Our target was large ribosomal subunit protein uL13 from Methanococcus maripaludis: MVVVNAENAVVGRLASYVAKLALSGEEITVVNAEKAIMTGNKEYIFQKYVQLRTRKSISNPKKMGPKYPRRPDDIVRRVIRGMLPYKKPRGVEAFKKIKIEVGVPEGVSIDINLGSAPNTIKYVTVGELSQFLGAKF

We began with this 74-residue minibinder: QSREEKEEIAGRISFLAQMPDLEGDGYLDEIERLAKQIEDEEIREELLEQVDRIREGDREAYVKIQDILERLLQ

Structure prediction before any mutation:
């Protein structure tokens, strides 16, 4: 089992790394999911994410579209899923090997730190987005 | 092209590239539209190449977009 710290890691880079490890057969726990970052303008990110959560299904306008999660661990989990061939058995098995946590569980030691916050582009944390959406964690 | 304009375009592309579209490639069309607004020809062409690779199923191209945008803002 490999413990990966999401703090200051750009969520897309984190997700690609974790997906590759899971496909190689590793069991992974991601900690500090709320401290992962999304690069970009805060107001745009918040407004766009809300828009995505209220969007109707493209294939059936009378139904809600895909449900975009509010909790930080679920947000990170969804991005990781997008990096996996989730429709195939290999991707499903890899996805099962990935656990995502808010904060760091007691007795867990971090093996890998992936992040340093960029200084060339604006960013927000996954936790800030999650709080904006009304999640408690 | 002003620094402020580059930062706005890059930030929007960056966010969209981190949230893969669950119902189709609607984000890819917007990423492509935003990339076409970048005046730096080398950066613009590199971003558009990655969009094409994503459409072909290369999921790692999302990460390469982040690298390219960081170069734009250096």

At the outset, the binder's first helix lay against the target's Thr39, Tyr44 and Tyr49. The following loop reached toward target Arg55 and Tyr68, while the fourth helix ran past target Arg13 and Met83. Every structure here was computed, and every verdict on binding came from a prediction of the interface, with nothing measured.

## Trial 1

Three changes came together: Leu22 to Glu, Arg59 to Lys and Gln66 to Leu. In the loop, Leu22 had rested on target Pro66 and Tyr68. On the fourth helix, Arg59 had touched target Gly82, Met83 and Leu84, and Gln66 had hydrogen-bonded to target Thr39.

Predicted binding was greatly improved, and this design became the current lead. Glu22 formed salt bridges with target Arg78 and Arg81, Lys59 kept the Gly82 and Met83 contacts, and Leu66 lay against target Arg13. Pairing an acid with arginines plausibly helped, though no single change could be credited.

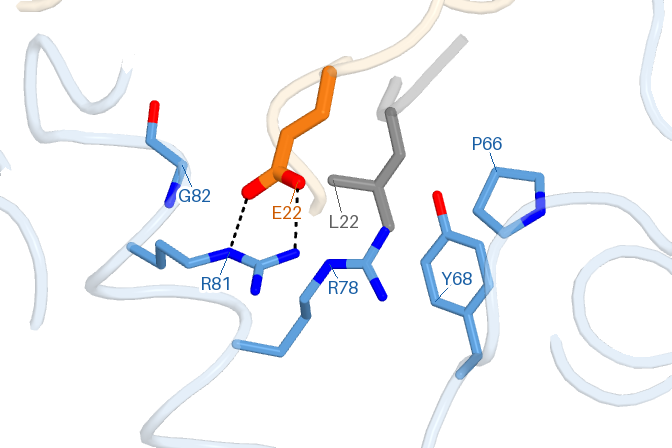
Leu22 to Glu, with the old side chain gray, the new one orange, and target residues including Tyr68, Arg78 and Arg81 blue. Here and below, any dashes link polar atoms that lie close in one sampled model; the description keeps to bonds found in a majority of the models.

## Trial 2

Next came Glu70 to Pro, where the fourth helix had made a salt bridge with target Arg13. With proline present, the binder's grip was expected to hold about steady, and the current lead stayed. Pro70 only grazed target Thr120. Apparently that bridge was dispensable, perhaps because the binder's Asp67 also paired with Arg13.

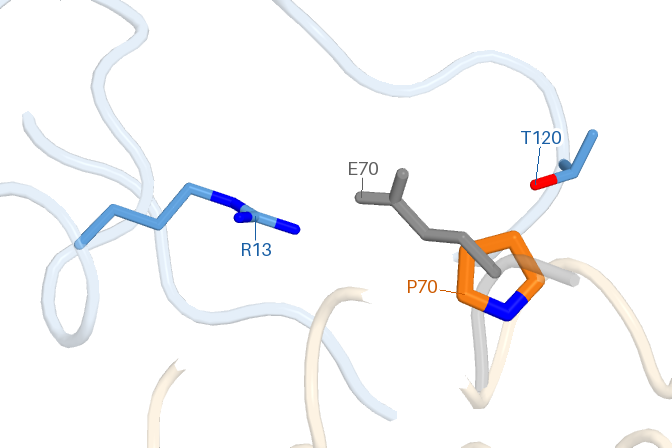
Glu70 to Pro, beside target Arg13 and Thr120.

## Trial 3

This trial combined Arg12 to His, Glu23 to Lys and Glu70 to Ala. Arg12, on the first helix, had leaned on target Tyr44, loop residue Glu23 had no steady partner, and Glu70 had paired with target Arg13.

The computed effect on affinity was strongly detrimental, and the changes were dropped. The binder sat differently, with His12 against target Met38 and Tyr49, Lys23 brushing target Ile58, and Ala70 without a lasting contact. The blame could not be divided among them.

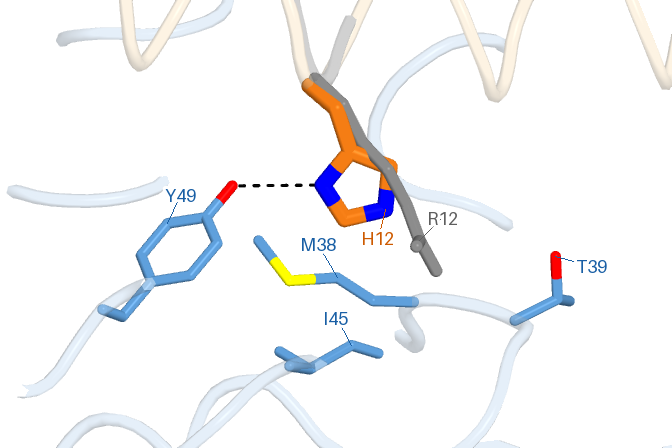
Arg12 to His, near target Met38 and Tyr49, with the old binder laid onto the new pose.

## Trial 4

Ser14 to Asp altered a first-helix residue that had nestled against target Thr39 and hydrogen-bonded to it. The change sharply decreased modelled affinity and was not kept. Asp14 still bonded to Thr39, but the binder shifted, and its Gln18 lost a hydrogen bond to that same threonine. A larger, charged group probably fitted this spot poorly.

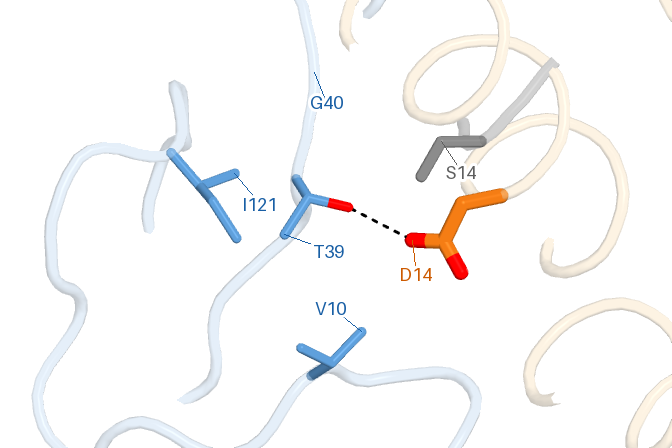
Ser14 to Asp, with target Val10, Thr39, Gly40 and Ile121.

## Trial 5

On the second helix came Tyr27 to Glu. The tyrosine had touched target Leu52 and hydrogen-bonded to target Tyr68. The binder ended up binding better in the prediction, so Glu27 joined the current lead.

Glutamate kept the Leu52 contact and added a salt bridge to target Arg55, suggesting that this position rewarded a short carbon stem tipped with negative charge. Elsewhere, the binder's Phe15 gained a backbone-to-backbone hydrogen bond with target Thr39.

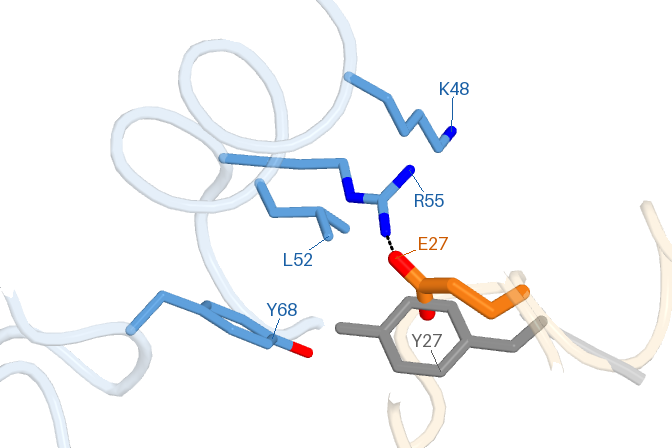
Tyr27 to Glu, among target Lys48, Leu52, Arg55 and Tyr68.

## Trial 6

Ser14 to Tyr brought us back to the serine bonded to target Thr39. Predicted binding was severely impaired, and serine stayed. The ring touched Thr39 without hydrogen-bonding to it, and the binder's Phe15 and Gln18 lost their bonds to that residue's backbone. The added bulk likely disturbed a close fit.

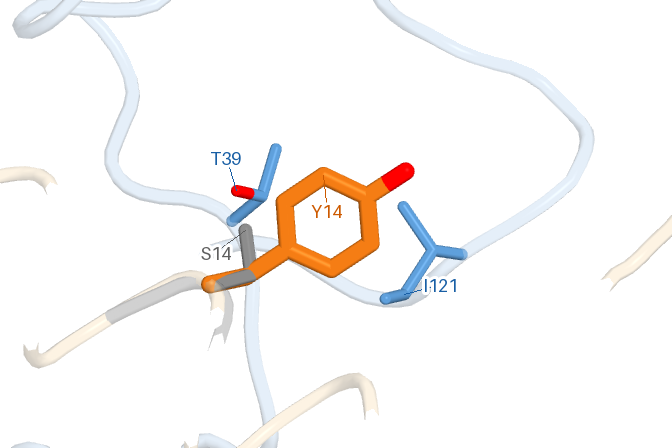
Ser14 to Tyr, beside target Thr39 and Ile121.

## Trial 7

Here the changes were Glu27 to Asp, Asp67 to Asn and Leu73 to Phe. Glu27 had engaged target Leu52 and Arg55. On the fourth helix, Asp67 had paired with target Arg13, and Leu73 had rested on target Thr120 and Ile121.

With all three present, the binder's hold was expected to loosen greatly, and none was retained. Asp27 kept its salt bridge but lost Leu52, Asn67 offered Arg13 a hydrogen bond without the charge, and Phe73 touched only Ile121. Each seemingly mild swap gave something up, and any could have mattered.

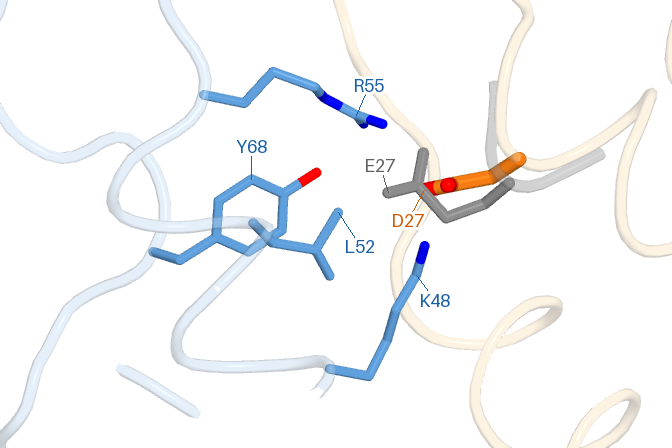
Glu27 to Asp, with target Leu52 and Arg55.

## Trial 8

Arg12 to Leu replaced the first-helix side chain lying on target Tyr44. The predicted effect on affinity was heavily detrimental, leaving the current lead in place. Leu12 scarcely reached target Tyr44 and Lys48, and hydrogen bonds from the binder's Glu8 to target Asn41 and from its Phe15 to target Thr39 disappeared. Arginine's long reach across the ring may have helped seat the helix.

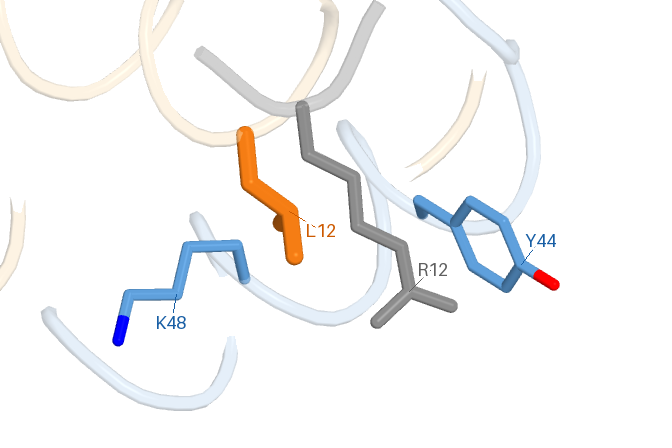
Arg12 to Leu, near target Tyr44 and Lys48.

## Trial 9

Ser14 to Thr added just a methyl group to the residue bonded to target Thr39. This change decreased computed affinity, though less drastically than aspartate or tyrosine had, and was set aside. Despite keeping a hydroxyl, Thr14 made only glancing contact with Thr39. All three replacements were larger than serine, so limited room seemed the likeliest explanation.

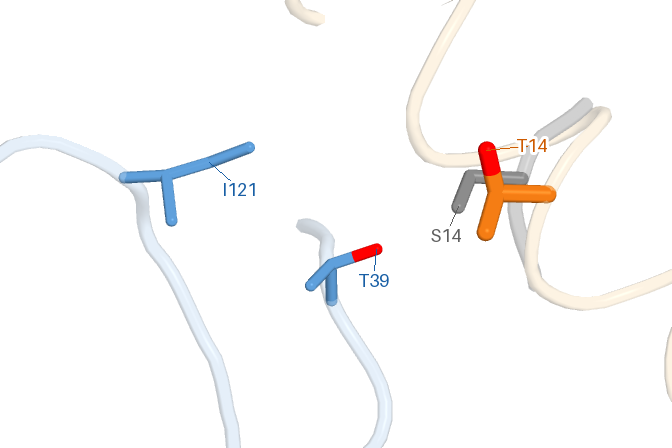
Ser14 to Thr, beside target Thr39 and Ile121.

## Trial 10

Arg12 to Gly removed the side chain that had leaned on target Tyr44. In the model, the binder ended up binding far worse, so arginine remained. Gly12 hardly met Tyr44, and the same bonds to target Asn41 and Thr39 vanished as with leucine. Glycine can destabilize a helix, but the shared losses pointed toward the missing arginine contact.

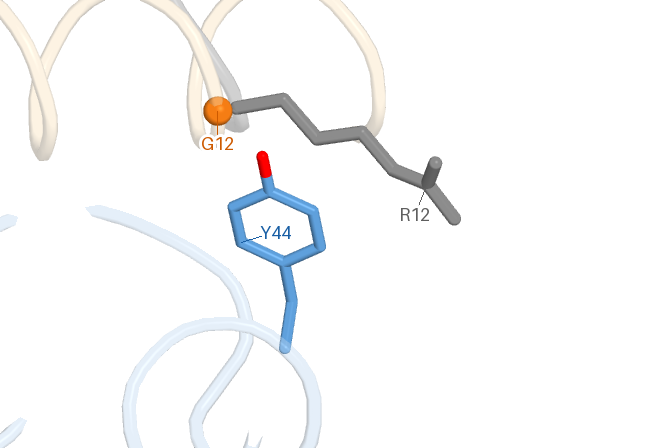
Arg12 to Gly, with target Tyr44.

## Trial 11

Phe15 to Glu came with two loop changes, Gly24 to Leu and Asp25 to Trp. Phe15 had sat among target Met38, Tyr44, Ile45, Lys48 and Tyr49. Gly24 had no regular partner, while Asp25 had made polar contacts with target Arg55, Lys67 and Tyr68.

Predicted binding was drastically impaired, and the set was discarded. The binder could not be placed reliably, leaving no new contacts to interpret. Putting a charge into a largely hydrophobic pocket was a reasonable suspect, but that change was never tested alone.

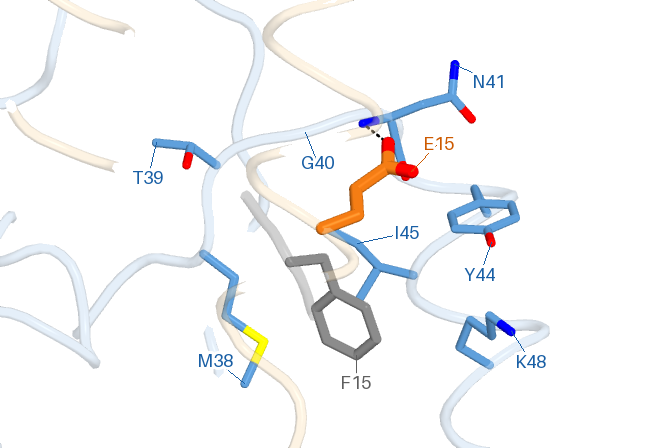
Phe15 to Glu, with target Met38, Tyr44, Ile45 and Lys48.

## Trial 12

Lys59 to Pro took us to the fourth helix, where lysine had touched target Met83 and hydrogen-bonded to the backbone of target Gly82. With proline there, the hold was expected to slacken considerably, so lysine stayed. Pro59 retained Met83 but lost the Gly82 bond. Proline cannot donate a hydrogen bond and constrains the backbone, and either property might have hurt.

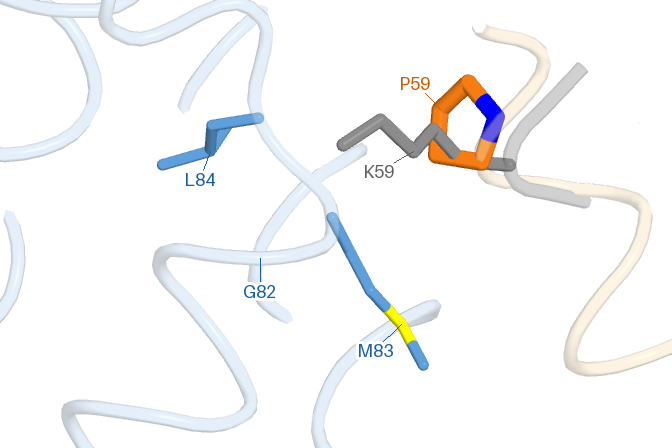
Lys59 to Pro, near target Gly82, Met83 and Leu84.

## Trial 13

Glu23 to Asp shortened a loop residue that by now just skimmed target Asn60 and Lys67. Essentially no effect on affinity was expected, and the current lead kept glutamate. Asp23 made a salt bridge with target Lys67 and a backbone hydrogen bond to target Ser59. Those added contacts did not explain the flat result.

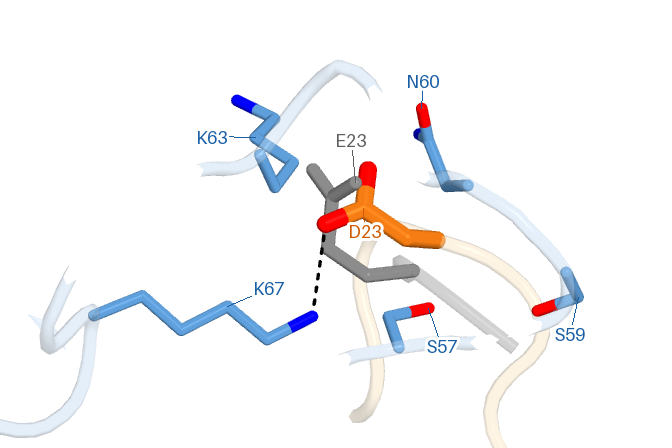
Glu23 to Asp, with target Ser59, Asn60 and Lys67.

## Trial 14

Gly26 to Glu put a side chain at a second-helix position that had lacked any steady contact. The change increased predicted affinity and was carried into the current lead.

Glu26 lay along target Arg55 and formed a salt bridge with it. Nearby, the binder's Glu23 engaged target Ser57, Ser59 and Lys67, while its Asp25 let go of that lysine. The gain could have come from charge pairing, the rearranged loop contacts, or a steadier helix without glycine.

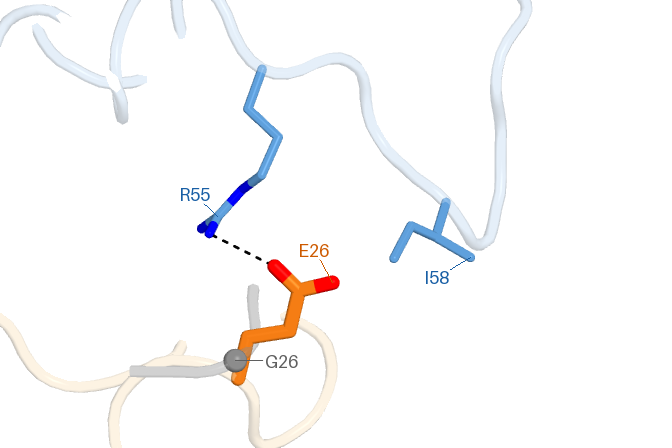
Gly26 to Glu, beside target Arg55 and Ile58.

## Trial 15

This trial joined Phe15 to Met, Glu22 to Arg and Val63 to Tyr. Phe15 had filled the pocket around target Tyr44, Glu22 had bridged target Arg78 and Arg81, and Val63, on the fourth helix, had touched target Arg13.

The binder was predicted to bind much worse, and the current lead stood. No trustworthy placement emerged. An arginine facing arginines could have caused repulsion, and methionine lacked the pocket-filling ring, but the three effects could not be separated.

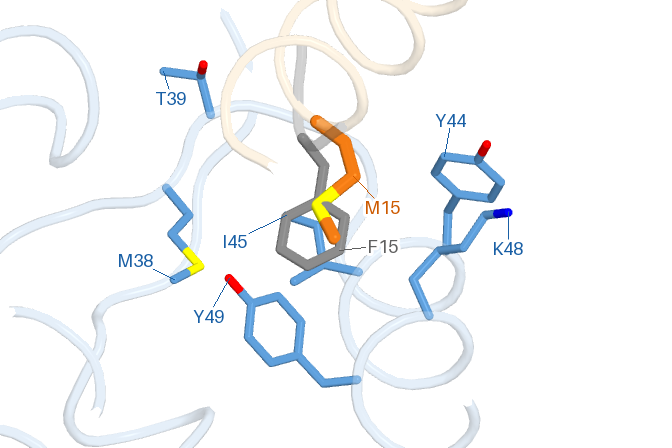
Phe15 to Met, with target Met38, Tyr44, Ile45 and Tyr49.

## Trial 16

Leu16 to Val trimmed a first-helix residue that had rested against target Lys48. Computed binding was greatly impaired, and leucine was retained. Val16 only brushed target Tyr44 and Lys48, and the binder's Phe15 and Gln18 lost their bonds to the backbone of target Thr39. Shorter and less suited to helices, valine probably supported this stretch less well.

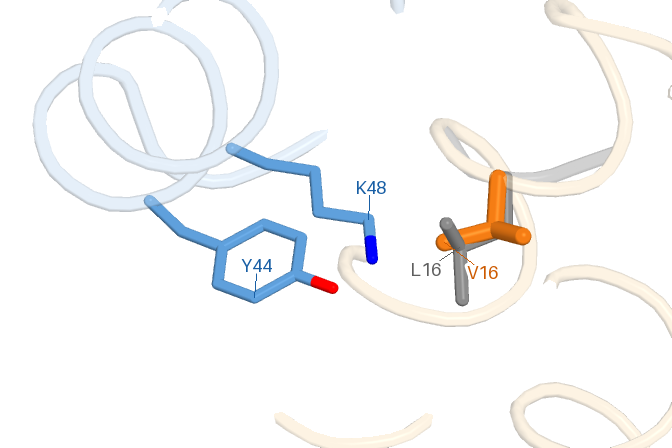
Leu16 to Val, near target Tyr44 and Lys48.

## What the predictions favored

The best design overall came from trial 14: QSREEKEEIAGRISFLAQMPDEEGDEELDEIERLAKQIEDEEIREELLEQVDRIREGDKEAYVKILDILERLLQ

It carried Leu22 to Glu, Gly26 to Glu, Tyr27 to Glu, Arg59 to Lys and Gln66 to Leu. Its predicted binding was far better than the starting design's, and its interface was modelled with confidence.

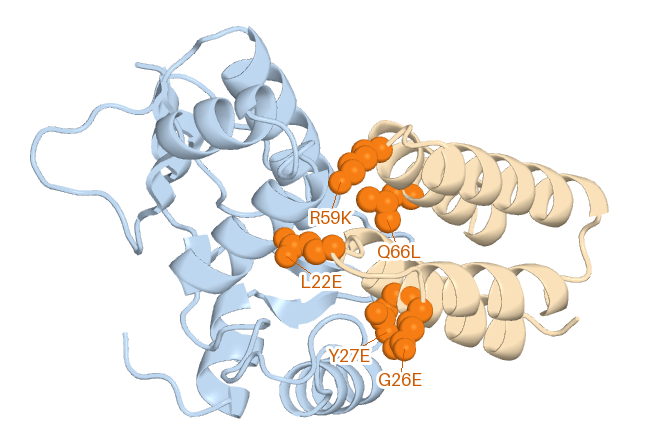
The whole final complex, with the target pale blue, the binder pale orange, and side chains that differ from the start as orange spheres.

So what did this target want? On the binder's first helix, the predictions favored a close fit around target Thr39 and Tyr44: a long arginine at 12, a small serine at 14 and leucine at 16. Gln18 supplied hydrogen bonds, and aromatic Phe15 filled the pocket, though it was only ever changed alongside other residues.

In the loop and second helix, they favored negative charge. Glutamates at 26 and 27 each helped when facing target Arg55, while Glu22, opposite target Arg78 and Arg81, arrived as part of a successful group. On the fourth helix, the favored design had Lys59 donating a hydrogen bond to the backbone of target Gly82, and Val63, Leu66 and Asp67 surrounding target Arg13. Positions 23 and 70 each tolerated the one change tested there alone.

The predictions argued against enlarging position 14, shortening 12 or 16, or placing proline at 59, and more tentatively against losing the ring at 15 or turning the loop's acids into bases.